The binder, a nanobody, covers a mostly helical surface, rich in nonpolar side chains, on an HTH araC/xylS-type domain-containing protein from Oscillospiraceae. All structures and binding outcomes here are computed, and none has been measured.

Target: MFRKKRGINLSYPMQGFVCFSCLTYDAQPKTVKNKINKLCDEIGGEFRDALFEFVTTEKTVTEISLKHYVSETKLYNMRKKFYESWRM

Starting binder: QVQLQESGGGLVQPGGSLRLSCAASGDINGFLVAGWYRQSPGKQRELVATIILDVGTAHVYSVKGRFTISRENAKNAWYLQMNSLKPEDTGVYYCHAFSLDFRLSWGQGTQVTVSS

Co-folded model of the target and the binder:
């Protein structure tokens, strides 16, 4: 069963919309692609590629952590901030 | 497993209208997001319209008000009303859904052809 993302200060339907938007990155218009990249840059800094892959793919936090040398805790915190910073 | 079935595609003249339907069935817990992609030959897929089902908020991409997305509460179904169709709207239209367990599903597609 999919686990709800705990501790995110965003309604569940909006969490779903953000998740959907990122998972369909390739089909998004340029404005949405730009929003995703800017958020990853601002929130992730040197770890922006890890955050980008974490939000745009279905890879596990462990797989992303091992690939990018970023702790799982940091990945979850960056994703939380990413979701909460999303503006329509 | 979720199954999505499109219907309503076809051949139409420029300026015409079509209504696409998507019906969901199978092992579903409900949907957070539903919508439509399209793909023309030799081009990348693009999102056409998305609706956030709990609140009913719709997002329509780059068709300048010609398309409207809607849902039917009782049937796990949603629709794309396409008006003032142009040849550039020709393509295969796929419905998609994003379930409560954050799983993406899509259909097999329905052809829409707009030509003189």
């Amino acid at each position: 069963m999919f686990r709800k993302k705990r501790g995110i200060n965003l309604s569940y339907p909006m969490q779903g919309f953000v998740c959907f938007s990122c998972l369909t990155y390739d089909a998004q218009p340029k404005t949405v692609k730009n929003k995703i990249n800017k958020l990853c840059d601002e929130i992730g800094g040197e770890f922006r590629d890890a955050l980008f892959e974490f939000v745009t793919t279905e890879k596990t936090v462990t797989e992303i952590s091992l690939k990018h040398y970023v702790s799982e805790t940091k990945l979850y915190n960056m994703r939380k901030k990413f979701y909460e910073s999303w503006r329509m | 497993q979720v199954q999505l079935q499109e219907s309503g595609g076809g051949l139409v003249q420029p300026g015409g209208s079509l209504r696409l339907s998507c019906a969901a069935s199978g092992d579903i817990n409900g949907f957070l997001v539903a919508g439509w992609y399209r793909q023309s030959p030799g081009k990348q897929r693009e999102l056409v319209a998305t609706i956030i089902l709990d609140v009913g908020t719709a997002h329509v991409y780059s068709v300048k008000g010609r398309f409207t997305i809607s849902r039917e509460n009782a049937k796990n179904a949603w629709y794309l009303q396409m008006n003032s169709l142009k040849p550039e709207d020709t393509g295969v239209y796929y419905c998609h859904a994003f379930s409560l367990d954050f799983r993406l599903s899509w259909g097999q597609g329905t052809q829409v052809t707009v030509s003189s």

Numbering is sequential along each chain, not by antibody convention. The surface runs roughly from target Tyr12 to Pro29. Replacements are always in the binder, and each trial modifies the best design so far, called the parent.

Trial 1 changes Ile52 to Val in CDR2, and Phe98 to Leu and Leu100 to Asn in CDR3. Calculations indicate that this favors complex formation, making it the parent. The smaller side chains keep key contacts: Val52 with target Phe17, and Leu98 with target Gly16, Cys19 and Phe20. Asn100 gives up packing against target Tyr12 but retains the backbone hydrogen bond. Binder Leu104 takes over target Leu23 from position 98 and hydrogen-bonds through its backbone to target Glu58, suggesting a better-seated loop.

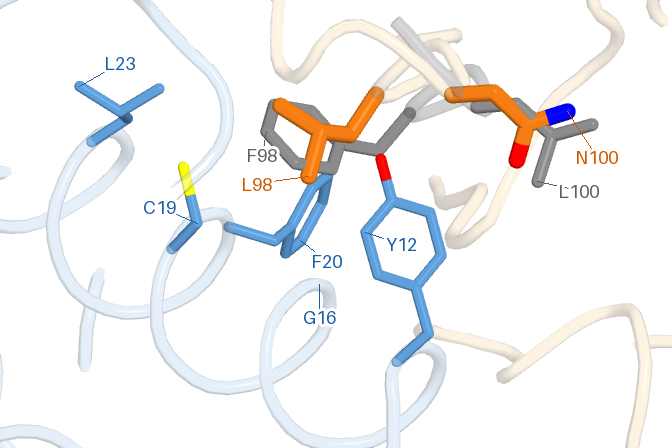
Phe98 to Leu and Leu100 to Asn, with old side chains gray, new ones orange, and target Tyr12, Gly16, Cys19, Phe20 and Leu23 blue. In every panel, a dashed line is a polar contact in that particular model; only those that persist from model to model count as bonds in the text.

Trial 2 changes Leu98 to Pro, Phe102 to Thr and Leu104 to Ser: predicted binding deteriorates sharply, with no reliable placement. These CDR3 side chains cover the target helix from Tyr12 to Leu23, so shrinking them together probably sacrifices much buried nonpolar surface.

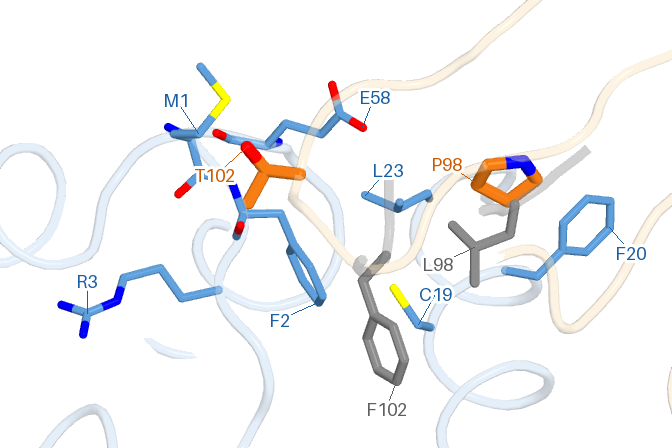
Phe102 to Thr and Leu98 to Pro, overlaid on the parent's pose near target Phe2, Cys19 and Phe20.

Trial 3 changes Thr50 to Ile, His96 to Met and Phe102 to Asp. The complex is likely far looser than the parent's, and its geometry is uncertain. Binder Thr50 and His96 both touch target Phe20, while Asp would put a charge where the ring lay against target Tyr12, Gly16 and Cys19.

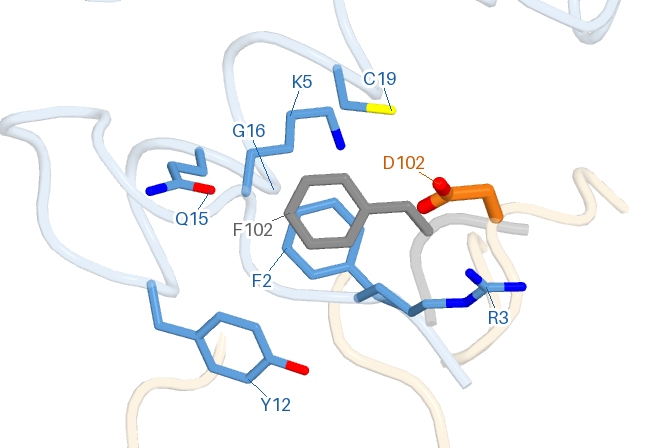
Phe102 to Asp beside target Tyr12, Gln15, Gly16 and Cys19.

Trial 4 changes Val55 to Ser, Ser99 to Asp and Asn100 to Gln. Calculations indicate a roughly neutral effect, so the parent stays. Binder positions 55 and 99 have no steady contact before or after, and Gln100 keeps the bond to target Tyr12, which needs only its backbone.

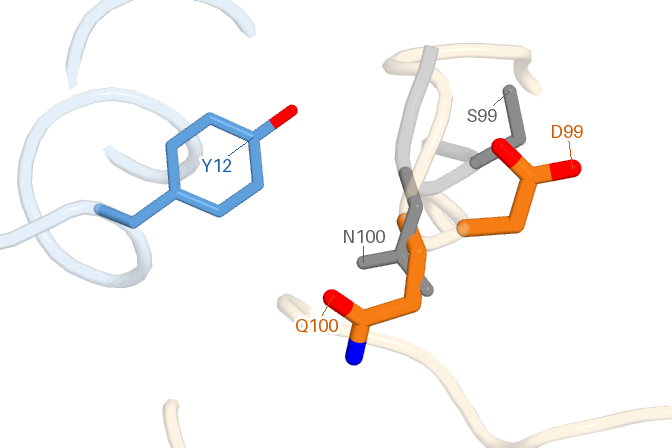
Asn100 to Gln and Ser99 to Asp, with target Tyr12.

Trial 5 changes Val33 to Arg, Asp54 to Val and Leu104 to Ile: expected binding falls steeply, and no dependable pose emerges. Val33, in CDR1, lies against target Gly16 and Phe20, a spot probably too tight and nonpolar for arginine. Isoleucine may also fit target Phe20 and Leu23 differently.

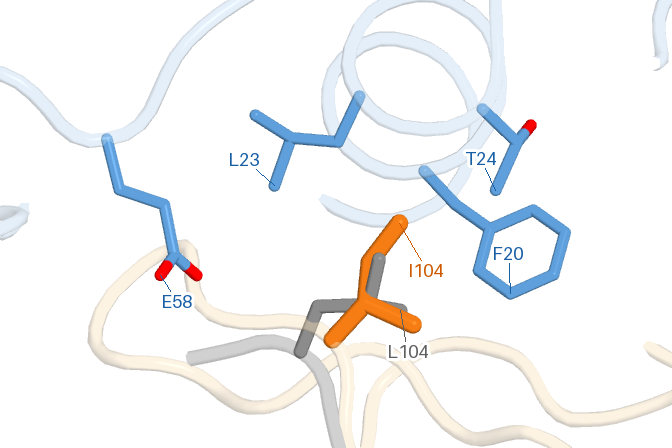
Leu104 to Ile, overlaid on the parent's pose beside target Phe20, Leu23, Thr24 and Glu58.

Trial 6 changes Leu98 to Trp, Phe102 to Ile and Arg103 to Ile. The complex is likely much weaker, with no trustworthy arrangement. All the new side chains are hydrophobic, so shape may be the problem: tryptophan could crowd target Cys19 and Phe20, and isoleucine lacks the flat face that covered target Gly16.

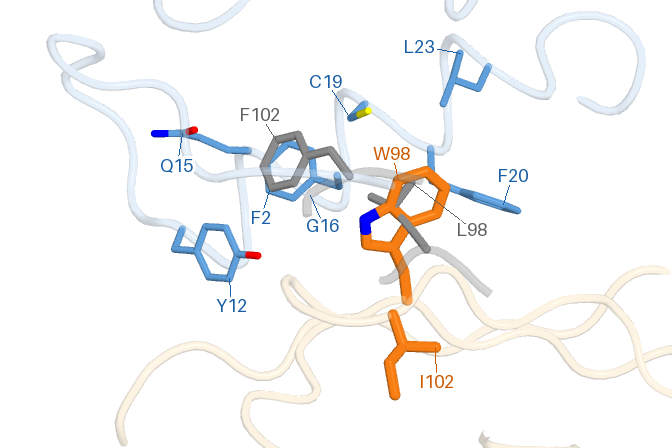
Leu98 to Trp and Phe102 to Ile near target Tyr12, Gly16, Cys19 and Phe20.

Trial 7 changes Leu32 to Ile, Asp54 to Glu and Leu98 to Arg. Calculations indicate that this strongly disfavors complex formation and leaves the pose unresolved. Binder Leu32 touches target Tyr12, and Asp54 only grazes the target. The likeliest cost is arginine's charge against target Cys19 and Phe20.

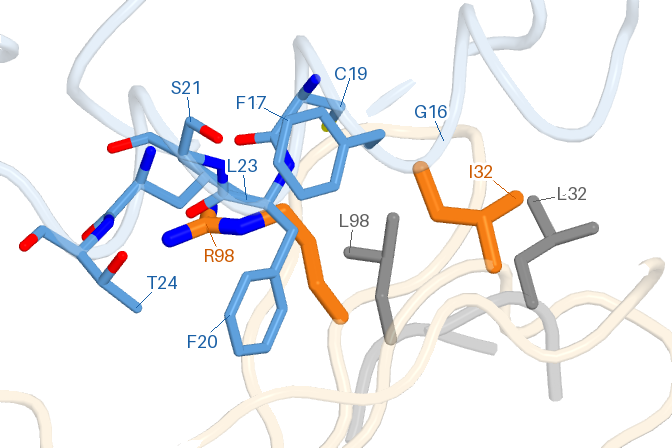
Leu98 to Arg and Leu32 to Ile, overlaid on the parent's pose near target Gly16, Cys19 and Phe20.

Trial 8 changes Val33 to Lys, Thr50 to Phe and Arg103 to Leu: predicted binding drops heavily, without a credible docking. Binder Val33 and Thr50 both meet target Phe20, where a long charged chain and an extra ring may not fit. Arg103's contact with target Met1 could matter too.

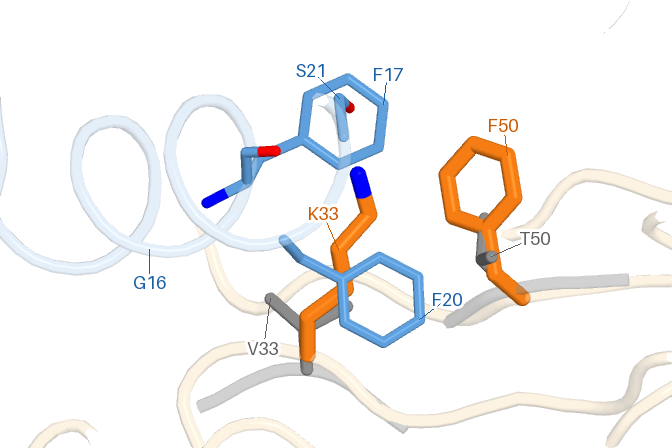
Val33 to Lys and Thr50 to Phe, overlaid on the parent's pose near target Gly16, Phe17 and Phe20.

Trial 9 changes Phe31 to Tyr, Ala58 to Gln and Asp101 to Arg, one in each CDR. The complex is likely tighter, and this becomes the parent. None of the new side chains steadily touches the target, so their contacts do not explain the gain. Elsewhere, binder Thr50 and Tyr61 replace His59 against target Phe17.

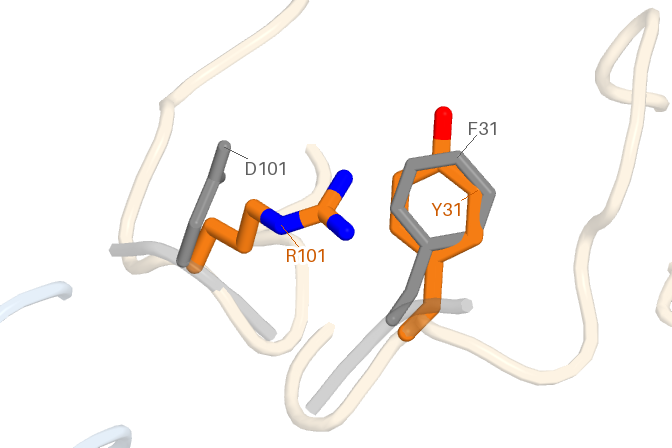
Asp101 to Arg and Phe31 to Tyr, with no target residue near enough to draw.

Trial 10 changes Leu53 to Lys and Leu104 to Thr. Calculations indicate that the pair favors complex formation, and it is carried forward. Lys53, like the leucine, only brushes target Pro13. Thr104 gives up packing against target Phe20 and Thr24 and scarcely reaches Leu23. Meanwhile binder Trp106 gains target Thr24, binder Val55 gains target Met14, and binder Gln58 gains target Met88. The smaller residue may let the nanobody settle differently.

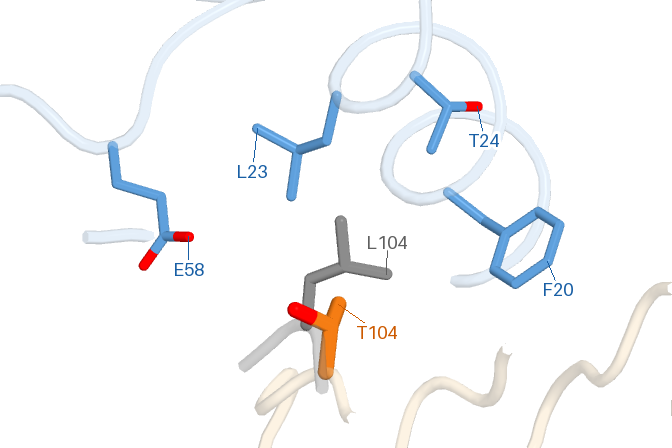
Leu104 to Thr beside target Phe20, Leu23, Thr24 and Glu58.

Trial 11 changes Leu98 to Met, Phe102 to Ser and Thr104 to Ile: modelled binding is far poorer, and the placement is unreliable. Methionine is a mild substitute for leucine, so suspicion falls more on serine, which cannot span the target from Phe2 to Cys19 as the ring does.

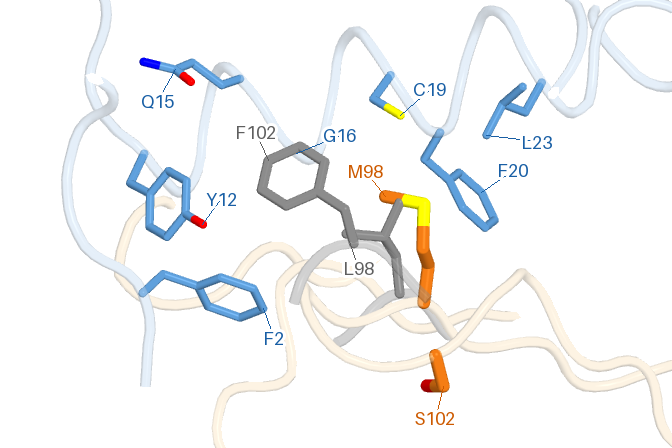
Leu98 to Met and Phe102 to Ser near target Phe2, Tyr12, Cys19 and Phe20.

Trial 12 changes Gly35 to Leu, Thr50 to Ile and Leu98 to Pro. The complex is likely far looser, with no well-defined pose. All three positions border target Phe20. Bulk added at binder positions 35 and 50 may crowd that ring, while proline could distort CDR3.

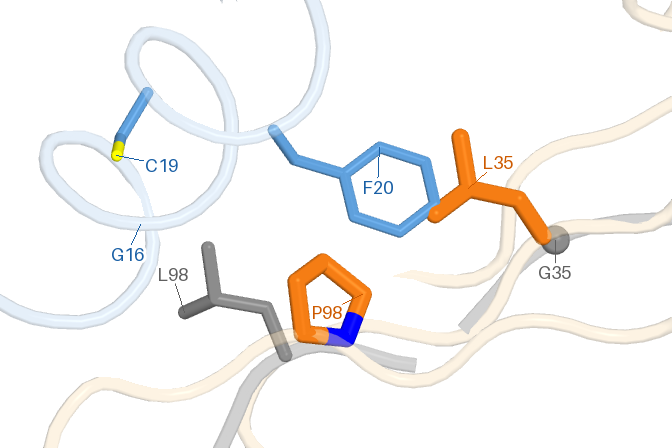
Leu98 to Pro and Gly35 to Leu, overlaid on the parent's pose near target Gly16, Cys19 and Phe20.

Trial 13 changes Gly35 to Val, Leu98 to Lys and Phe102 to Gly. Calculations indicate that complex formation is heavily disfavored, and no convincing arrangement appears. Glycine removes the ring covering target Tyr12 and Gly16, and lysine brings charge toward target Cys19 and Phe20. Either could be costly.

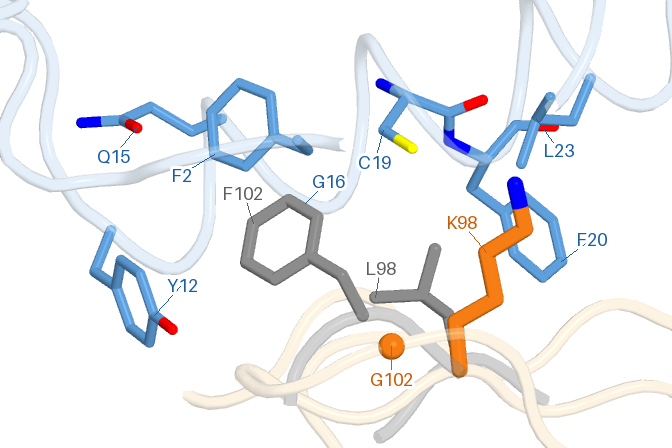
Phe102 to Gly and Leu98 to Lys, overlaid on the parent's pose near target Tyr12, Gly16, Cys19 and Phe20.

Trial 14 changes Val55 to Gly, Asn100 to Gln and Thr104 to Leu: predicted binding declines. Leu104 recovers target Phe20, Leu23 and Thr24, and Gln100 keeps its backbone bond. However, Gly55 loses target Met14, binder Gln58 loses target Met88, and binder Trp106 loses target Thr24. Richer packing at one position apparently need not help the whole interface.

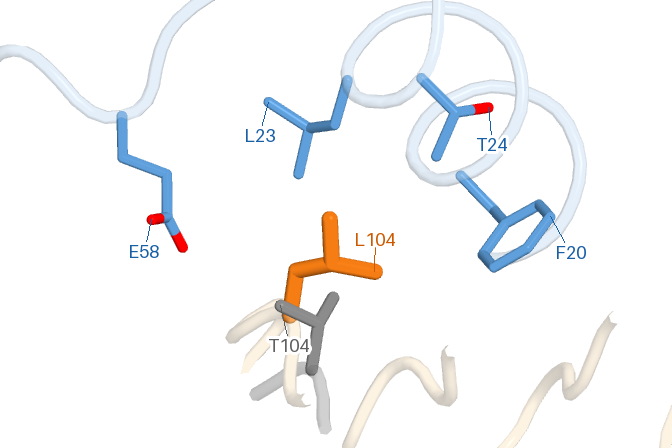
Thr104 to Leu beside target Phe20, Leu23, Thr24 and Glu58.

Trial 15 changes Val55 to Leu, Leu98 to Phe and Phe102 to Tyr. The complex is likely much looser, and its pose is in doubt. Each side chain grows at an existing contact, so crowding against target Met14, Cys19 or Phe20 is plausible. Yet the starting binder accommodates Phe98, so the context probably matters.

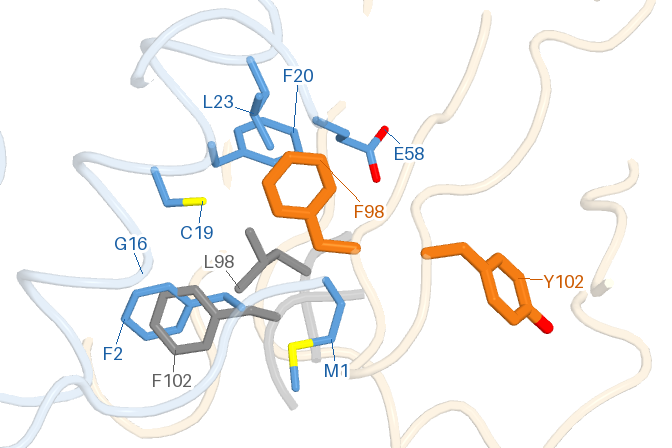
Leu98 to Phe and Phe102 to Tyr near target Phe2, Gly16, Cys19 and Phe20.

Trial 16 changes Leu32 to Ile, Lys53 to Val and Asn100 to Thr. Calculations indicate that this strongly disfavors complex formation. Ile32 keeps target Tyr12 and adds Pro13, Val53 remains marginal, and Thr100 keeps the backbone bond. The damage may be indirect, since binder Val33 loses target Gly16 and Phe20, and binder Tyr37 loses target Thr24.

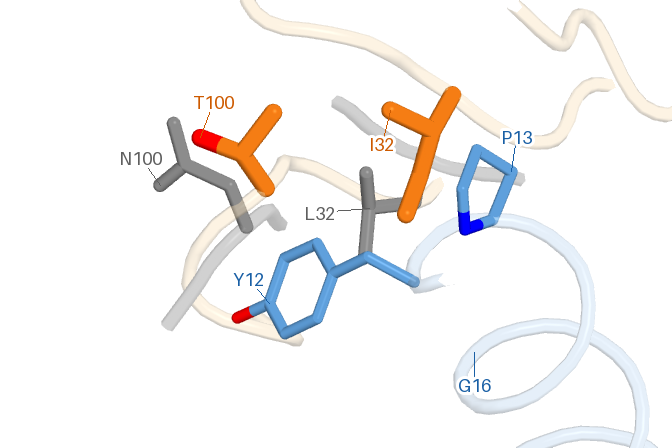
Leu32 to Ile and Asn100 to Thr beside target Tyr12, Pro13 and Gly16.

Trial 17 changes His96 to Asn, Asn100 to Gly and Thr104 to Val: expected binding deteriorates greatly. Asn96 still touches target Phe20, Gly100 still bonds to target Tyr12, and Val104 engages target Leu23 and Glu58. Peripheral contacts with target Phe2 and Met88 disappear, but these hardly explain so large a drop.

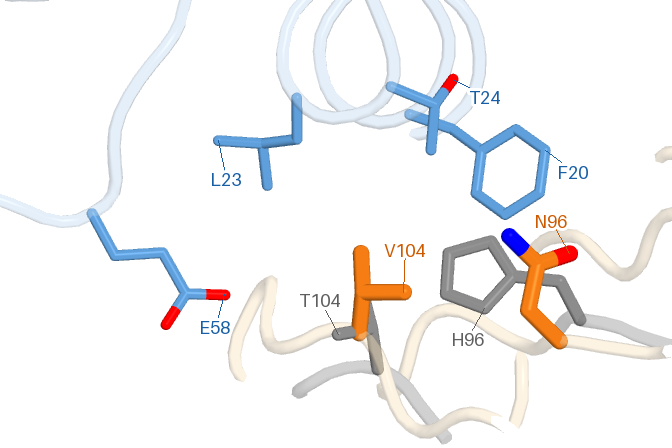
His96 to Asn and Thr104 to Val beside target Phe20, Leu23, Thr24 and Glu58.

The best design is that of trial 10, which also carries the replacements of trials 1 and 9. Its interface is confidently modelled, and it is predicted to bind far better than the starting binder.

Final binder: QVQLQESGGGLVQPGGSLRLSCAASGDINGYLVAGWYRQSPGKQRELVATIVKDVGTQHVYSVKGRFTISRENAKNAWYLQMNSLKPEDTGVYYCHALSNRFRTSWGQGTQVTVSS

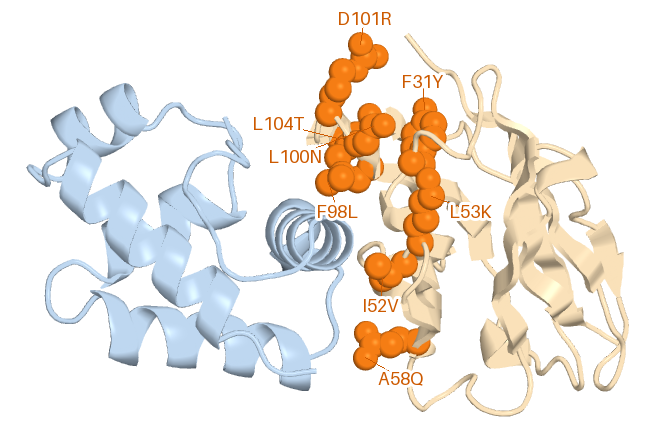
The final complex, with the target pale blue, the binder pale orange, and side chains that differ from the start as orange spheres.

The predictions favor a closely fitted, uncharged cover over the target helix. Target Phe17 and Phe20 form the center, surrounded by binder Val33, Thr50, Val52, His96 and Leu98, while binder Phe102 lies across target Tyr12, Gln15, Gly16 and Cys19. Backbone hydrogen bonds join binder Asn100 to target Tyr12 and binder Leu47 to target Ala27. Framework residues Tyr37 and Trp106 hold target Thr24. At the rim, the favored binder has a small threonine at 104, Val55 against target Met14, and Gln58 against target Met88.

The predictions argue against charge at binder positions 33 and 98, added bulk at 35 and 50, proline at 98, and any tested substitute for Phe102. Because no replacement is tested alone, these preferences remain inferences from combinations.